The surface covered by this binder is a largely helical face of a DUF6664 domain-containing protein from Bacillota, rich in methionine and aromatic side chains, with several acidic residues among them.

Target: MRIDDIDIYKLPRWMEGIFEEVEQICYETLEEESEFYKGVLEETHELLDKYDFLSTIADHDEIREPMNLSISEVQALSRFWVLETDRMSMEMVQMYLLGCRHMWELMELLGIKIN

Starting 92-residue minibinder: MRDELRPEAVELMKTFVEKLVDFMEERFFPDSPVAREIIRQFEDMIERALDEGDFPGAIFLFGFPYMYFFYFARNREGRRSGRSRFRRRRRR

Predicted structure:
């Protein structure tokens, strides 16, 4: 691409609408590249399948009645919290790196040299 | 890069930053004045770096709105967390 071909008032086509796709890009990258992330997702899925009350919490549904949880259910909640923290931490790092990459790619397209 | 094109390049990069801020504001408002303030602070920092020619700085700063965006996508008012909608899977 030549810099004379750039319309400075239009982003490149691949950058238009990109913000609606960044979550999916982040997810796909982690799933393709991290066995640890896949394990976190699978164990989270297994807990949600086994313990119906976790879905209420995960979806932020209104709790309309008291909940009585066994020790095993409290332990499952604790594990779910750890898994969600691990997942979120990895996704946030990937989002940060993707943001840096997008600005870096824009600068390359504009002919700005980065040391 | 040719010096006569540097101001135009900076303006395009600022446009990209402003489009990101617009997208984030659409996703978060009216329910988070704190998020709006944080987004505007990121916008100001990135644009200042671009104006000063600190392009490595602008790159590293631009990652923060993406990271912050993902955090708030999970916690949008009245919605399931973004994580639960991200990928639906059925047990077999």
């Amino acid at each position: 691409m030549r810099i004379d071909d750039i319309d400075i008032y239009k982003l490149p086509r691949w950058m238009e609408g990109i913000f609606e796709e960044v979550e999916q890009i982040c997810y796909e990258t982690l799933e393709e590249e991290s066995e640890f992330y896949k394990g976190v997702l699978e164990e989270t899925h297994e807990l949600l399948d086994k313990y119906d009350f976790l879905s209420t919490i995960a979806d932020h549904d209104e709790i309309r009645e008291p909940m009585n949880l066994s020790i095993s259910e409290v332990q499952a909640l604790s594990r779910f919290w750890v898994l969600e923290t691990d997942r979120m931490s990895m996704e946030m790092v990937q989002m940060y790196l993707l943001g840096c990459r997008h600005m870096w790619e824009l600068m390359e397209l504009l002919g700005i040299k980065i040391n | 890069m040719r010096d006569e094109l540097r101001p135009e390049a900076v303006e395009l990069m600022k446009t990209f930053v402003e489009k990101l801020v617009d997208f984030m504001e659409e996703r978060f408002f009216p329910d988070s004045p704190v998020a709006r303030e944080i987004i505007r602070q990121f916008e100001d920092m990135i644009e200042r770096a671009l104006d000063e020619g600190d392009f490595p700085g602008a790159i590293f700063l631009f990652g923060f709105p993406y990271m912050y965006f993902f955090y708030f996508a999970r916690n949008r008012e009245g919605r399931r967390s973004g994580r639960s909608r991200f990928r639906r899977r059925r047990r077999r």

All structures and outcomes here are computed, and none is measured. Each mutant is compared with its parent, the best design so far. Swapped residues belong to the binder, and the residues they touch belong to the target.

What happens with Tyr66 to Phe and Ser84 to Phe? Tyr66, on the binder's third helix, lies against Phe19, Val22, Met95, Leu98 and Gly99 and hydrogen-bonds to His102. Ser84 has no regular partner.

Result: The mutant is predicted to bind far worse, with no reliable placement on the target. Losing the hydroxyl that reaches His102 is a plausible cause, though the second swap may contribute.

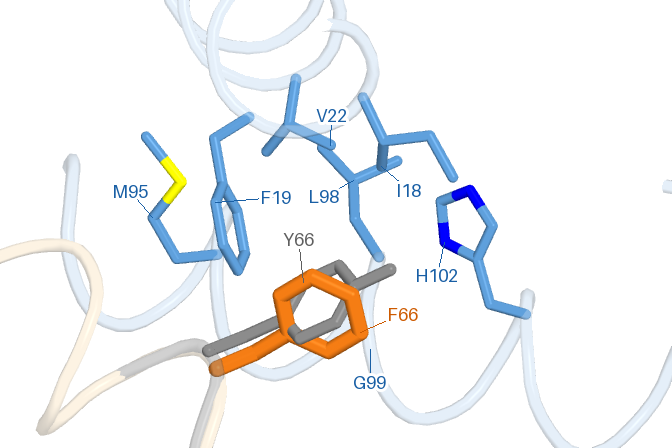
Tyr66 to Phe near target Met95 and His102, with the old side chain gray, the new one orange and target residues blue. In every panel, a dashed line is a polar contact in that particular model; the text follows the consensus of the predictions, so the two can differ.

How about Tyr66 to Val, at that same site, with Phe86 to Arg? Phe86, on the fourth helix, touches Glu23.

Result: Computed binding goes down sharply, and no convincing complex forms. Valine probably can neither fill the tyrosine's space nor reach His102.

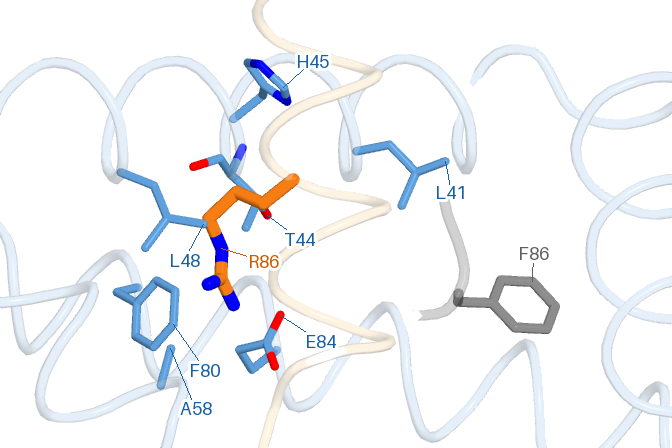
Phe86 to Arg, overlaid on the parent's pose, near target Thr44, Leu48 and Glu84.

What follows from Glu8 to Gly, Pro56 to Ala, Phe69 to Ile and Phe70 to Met? Glu8 touches Ile8, Pro56 touches Ile114, and both rings meet Glu23 and Met95.

Result: This mutant comes out behind in the prediction. The binder shifts, positions 8, 56 and 69 disengage, and Met70 moves to Ile18, Phe19 and Val22. The smaller side chains may cover this face less well.

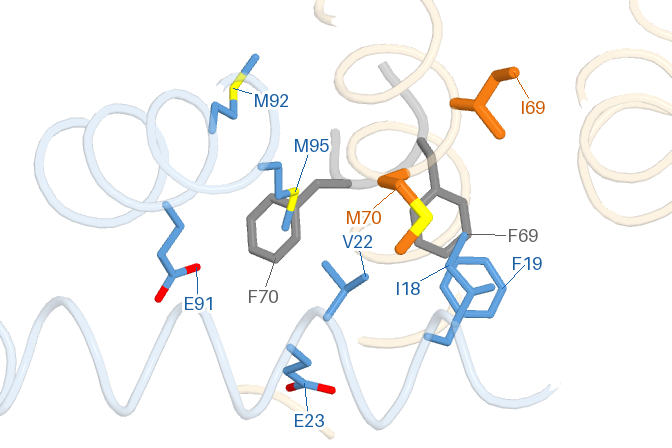
Phe70 to Met and Phe69 to Ile near target Phe19, Val22 and Met95.

How do Glu8 to Leu, Phe55 to Tyr, Tyr66 to Arg and Ala73 to Ser fare? Besides the Ile8 and His102 sites, these involve Phe55's contact with Met107 and Ile112, and Ala73's glancing one with Glu23.

Result: The set is predicted to be very damaging, leaving no dependable pose. A charge in the mostly nonpolar site of position 66 is one suspect.

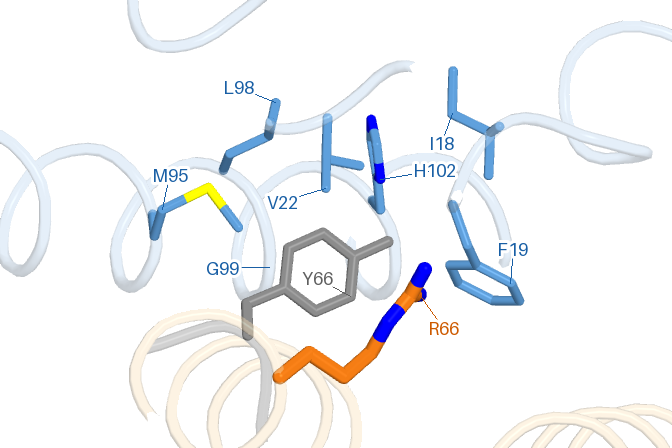
Tyr66 to Arg, overlaid on the parent's pose, among target Phe19, Leu98 and His102.

What of Phe23 to Arg, Phe55 to Ile, Arg74 to Lys and Phe86 to Tyr? Phe23, on the first helix, rests on Phe19 and Glu20, Phe55 on Met107 and Ile112, and Phe86 on Glu23. Arg74 forms a salt bridge with Glu84.

Result: Computed binding is about level, and the parent stays. In a shifted pose, Arg23 keeps Phe19, Ile55 adds Ile114, Lys74 pairs with Glu23, and Tyr86 hydrogen-bonds to Glu84 and Arg87. These gains may offset packing lost along the first helix.

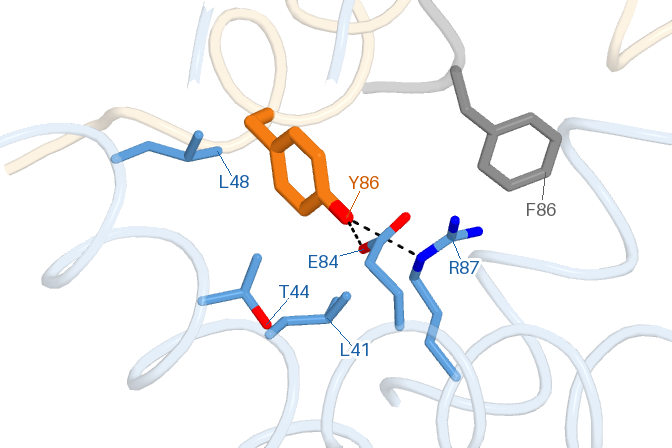
Phe86 to Tyr near target Glu84 and Arg87, with the parent overlaid on the new pose.

What do Phe62 to Ile and Gly63 to Met do? Phe62 covers Gly99 and Met103, while Gly63 grazes Met95, Tyr96, Gly99 and Cys100.

Result: They are predicted to weaken binding greatly, and the binder finds no clear seat. The helices may approach too closely here to admit methionine.

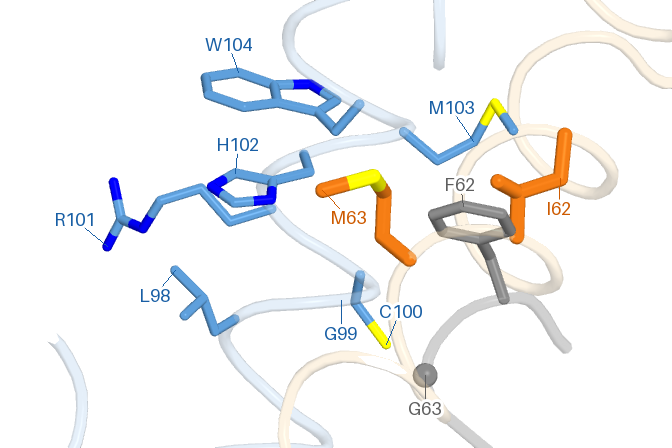
Gly63 to Met and Phe62 to Ile, overlaid on the parent's pose, facing target Gly99, Cys100 and Met103.

And Ala9 to Met, Leu12 to Trp, Ile59 to Met and Phe62 to Tyr? The first two touch Leu110, Ile59 nestles among Cys100, Met103, Trp104, Met107 and Ile114, and Phe62 covers Gly99 and Met103.

Result: The mutant is predicted to bind worse. The binder moves, Met9 only skims Leu110, Trp12 reaches Ile3 and Leu106, and Met59 loses Met107 and Ile114. Tyr62 keeps its partners, so the cost may lie with the other swaps.

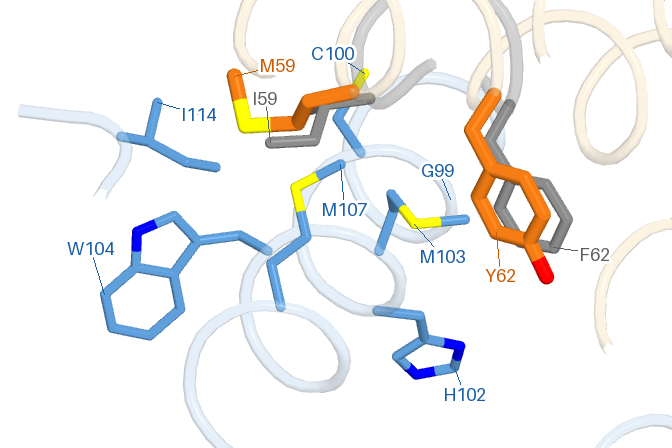
Ile59 to Met and Phe62 to Tyr near target Met103, Trp104 and Met107.

Where do Phe55 to Tyr, Phe69 to Val, Arg83 to Leu and Arg87 to Met lead? Phe55 meets Met107 and Ile112, and Phe69 meets Val22, Glu23 and Met95. The two binder arginines make little contact.

Result: Computed binding goes down. Tyr55 keeps its partners and Met87 gains Thr44, His45 and Leu48, but the pose changes and Val69 touches only Phe19. Losing that ring may outweigh the new packing.

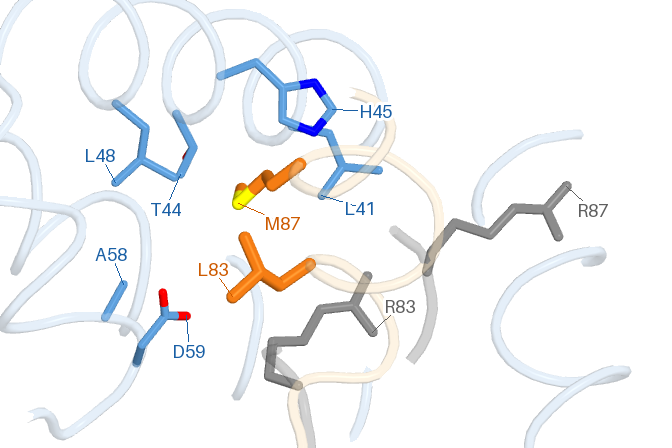
Arg87 to Met and Arg83 to Leu near target His45, Leu48 and Asp59, with the parent overlaid on the new pose.

What comes of Ala58 to Ile and Met67 to Val? Ala58 brushes Met103 and Met107, and Met67 lies on Met92 and Tyr96.

Result: The pair is predicted to be damaging. Ile58 packs more fully and Val67 adds Met95, yet the binder shifts and its Ile59 loses target Met103. Extra bulk at 58 may displace neighbouring contacts.

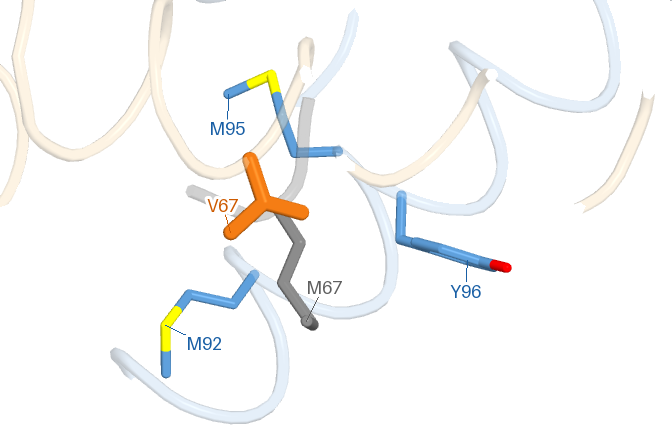
Met67 to Val beside target Met92, Met95 and Tyr96.

What if the swaps are Ala58 to Met and Ile59 to Leu, both facing Met103 and Met107?

Result: The mutant falls behind in the prediction. Met58 adds little, and Leu59 lets go of Met107 and Ile114, suggesting that isoleucine's shape matters.

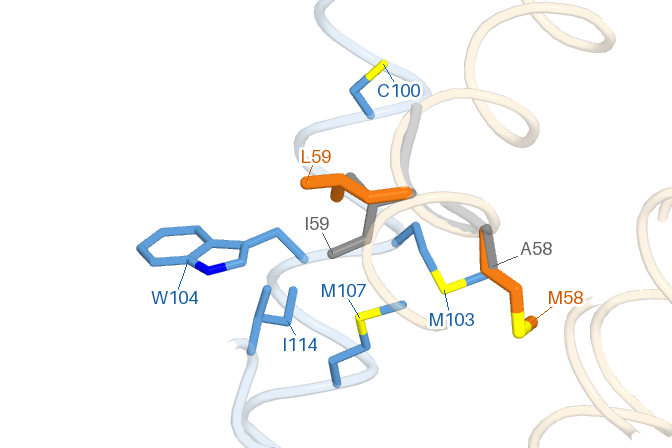
Ile59 to Leu and Ala58 to Met near target Trp104, Met107 and Ile114.

How does the binder respond to Phe55 to His, Phe69 to Gln, Arg83 to Leu and Arg91 to Pro? The rings' partners include Met107 and Met95 respectively, while the arginines scarcely engage.

Result: It is predicted to bind far worse, with no trustworthy pose. Polar replacements probably suit these methionine patches poorly.

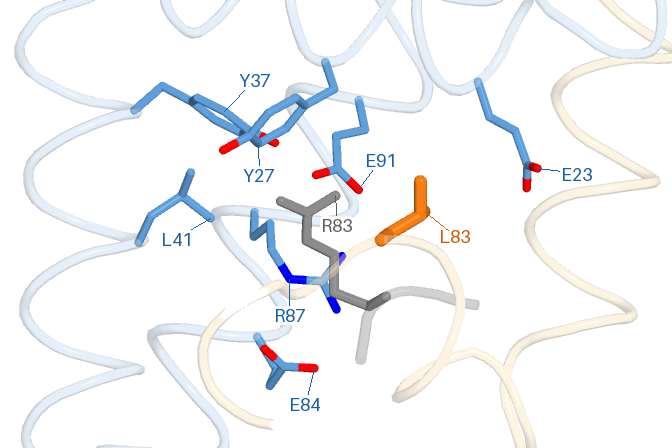
Arg83 to Leu, overlaid on the parent's pose, near target Tyr27, Glu84 and Arg87.

What about Phe64 to Tyr and Arg90 to Val? Phe64 leans on Tyr96, and Arg90, in the tail, grazes His45.

Result: The mutant is predicted to bind better and becomes the parent. Tyr64 stays on Tyr96, Val90 has no lasting partner, and binder Phe70 gains target Tyr27. The contacts do not clearly explain the improvement.

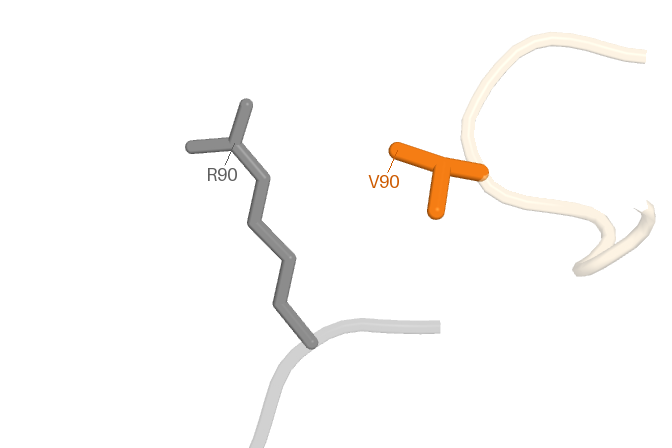
Arg90 to Val, with the parent overlaid on the new pose and no target residue near enough to draw.

On this parent, what is the effect of Tyr66 to Phe with Arg88 to Tyr? Tyr66 still hydrogen-bonds to His102, and Arg88 has no consistent contact.

Result: Computed binding drops steeply, and placement becomes uncertain. Both mutants with Phe66 lose heavily despite different companion swaps, which points to the hydroxyl.

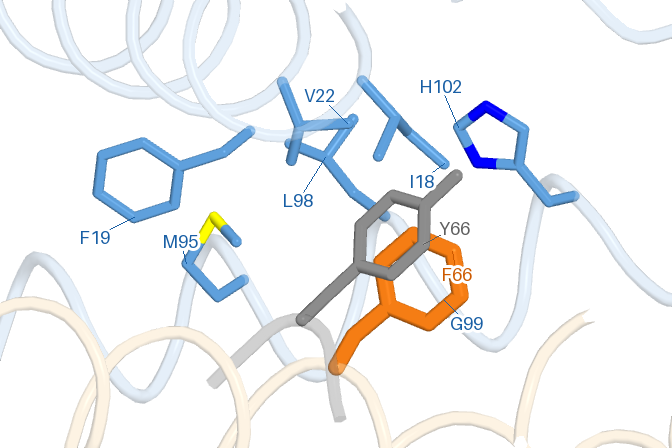
Tyr66 to Phe among target Val22, Leu98 and His102.

How do Phe55 to Val, Phe62 to Tyr, Met67 to Lys and Phe70 to Tyr turn out? Along the third helix, Phe55 touches Met107 and Ile112, Phe62 touches Gly99 and Met103, and Met67 touches Met92 and Tyr96. Phe70 meets Glu23, Cys26, Tyr27, Glu91 and Met95.

Result: Together they are predicted to strengthen binding, and all four pass into the new parent. Val55 keeps Met107, Tyr62 and Lys67 keep their partners, and Tyr70 lies against Met88, Met92 and Met95 while hydrogen-bonding to Glu91. That bond may help, although no mutant isolates it.

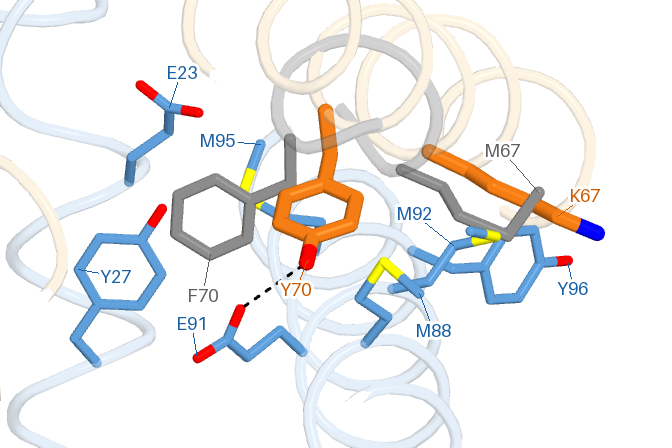
Phe70 to Tyr and Met67 to Lys near target Glu91, Met92 and Tyr96.

What happens with Ile59 to Tyr, Phe60 to Val, Arg74 to Trp and Gly82 to Thr? Ile59 sits by Trp104, Phe60's backbone hydrogen-bonds to Tyr96, Arg74 pairs with Glu84, and Gly82 skims Ala58 and Asp59.

Result: This mutant comes out far behind in the prediction, without a credible complex. Crowding at 59 and loss of the salt bridge are both possible causes.

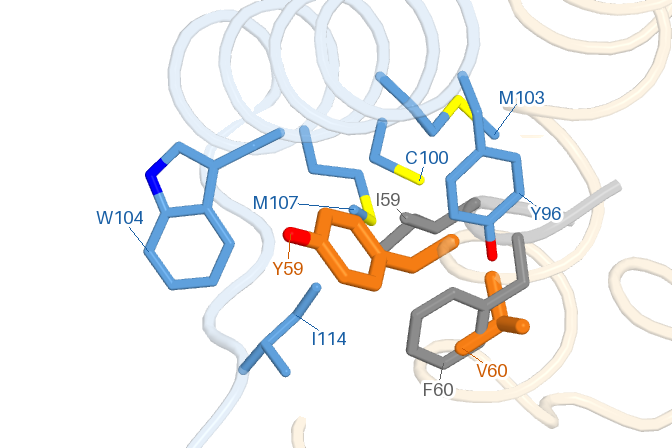
Ile59 to Tyr and Phe60 to Val near target Tyr96, Cys100 and Trp104.

What of Arg6 to Trp, Lys19 to Ile, Arg89 to Ser and Arg92 to Asn? Arg6 hydrogen-bonds to the backbone of Leu110, and Arg89 touches Tyr27 and pairs with Glu91. The other two make little or no contact.

Result: The swaps are predicted to weaken binding greatly. The binder shifts, and of the four only Ser89 holds a contact, with Tyr27. The lost polar links may have secured the two ends of the interface.

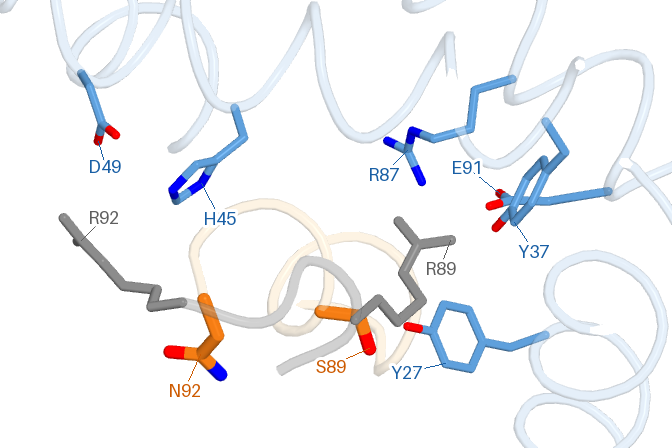
Arg89 to Ser and Arg92 to Asn near target Tyr27, His45 and Glu91.

What do Phe23 to Glu and Met24 to Gln bring? Phe23 rests on Phe19 and Glu20, while Met24 has no stable partner.

Result: Computed binding goes far down, with no well-defined pose. Arginine at 23 was predicted to be tolerated in an earlier combination, so repulsion from target Glu20 may matter more than losing the ring.

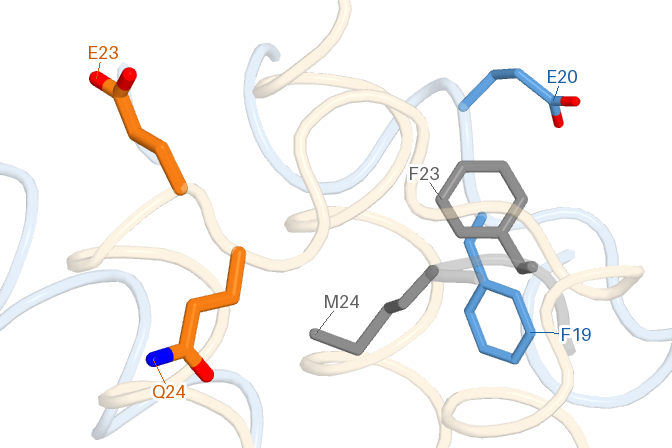
Phe23 to Glu and Met24 to Gln, overlaid on the parent's pose, beside target Phe19 and Glu20.

The best design overall, predicted to bind better than the start, carries Phe55 to Val, Phe62 to Tyr, Phe64 to Tyr, Met67 to Lys, Phe70 to Tyr and Arg90 to Val.

Final sequence: MRDELRPEAVELMKTFVEKLVDFMEERFFPDSPVAREIIRQFEDMIERALDEGDVPGAIFLYGYPYKYFYYFARNREGRRSGRSRFRRRVRR

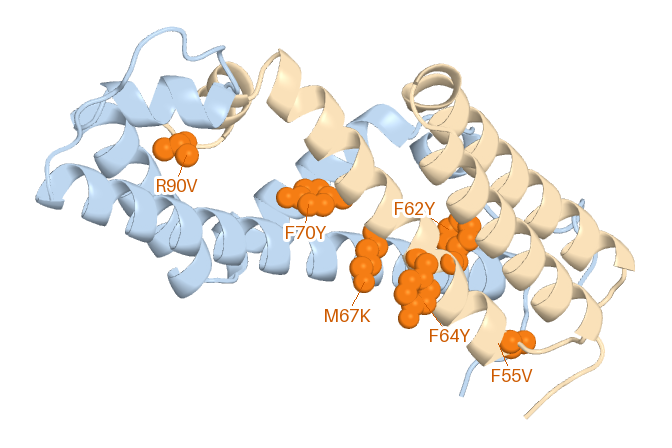
The final complex, with the target pale blue, the binder pale orange and side chains that differ from the start as orange spheres.

The predictions favor a binder whose third helix lies snugly along the target from Met88 to Met107. Its core is tyrosine at 66 reaching target His102, isoleucine at 59 beside target Trp104, and aromatic rings at 62, 64, 69 and 70, with tyrosine at 70 able to bond to target Glu91. Positions 55 and 67 appear more flexible, accepting valine and lysine. Around this core, the predictions favor nonpolar first-helix residues against target Phe19, Leu106 and Leu110, and arginines at 6, 74 and 89 for polar links.

Since every swap came with others, the cautions are inferences: avoid replacing binder Tyr66 or Ile59, enlarging 58 or 63, shrinking 69, or placing an acid at 23.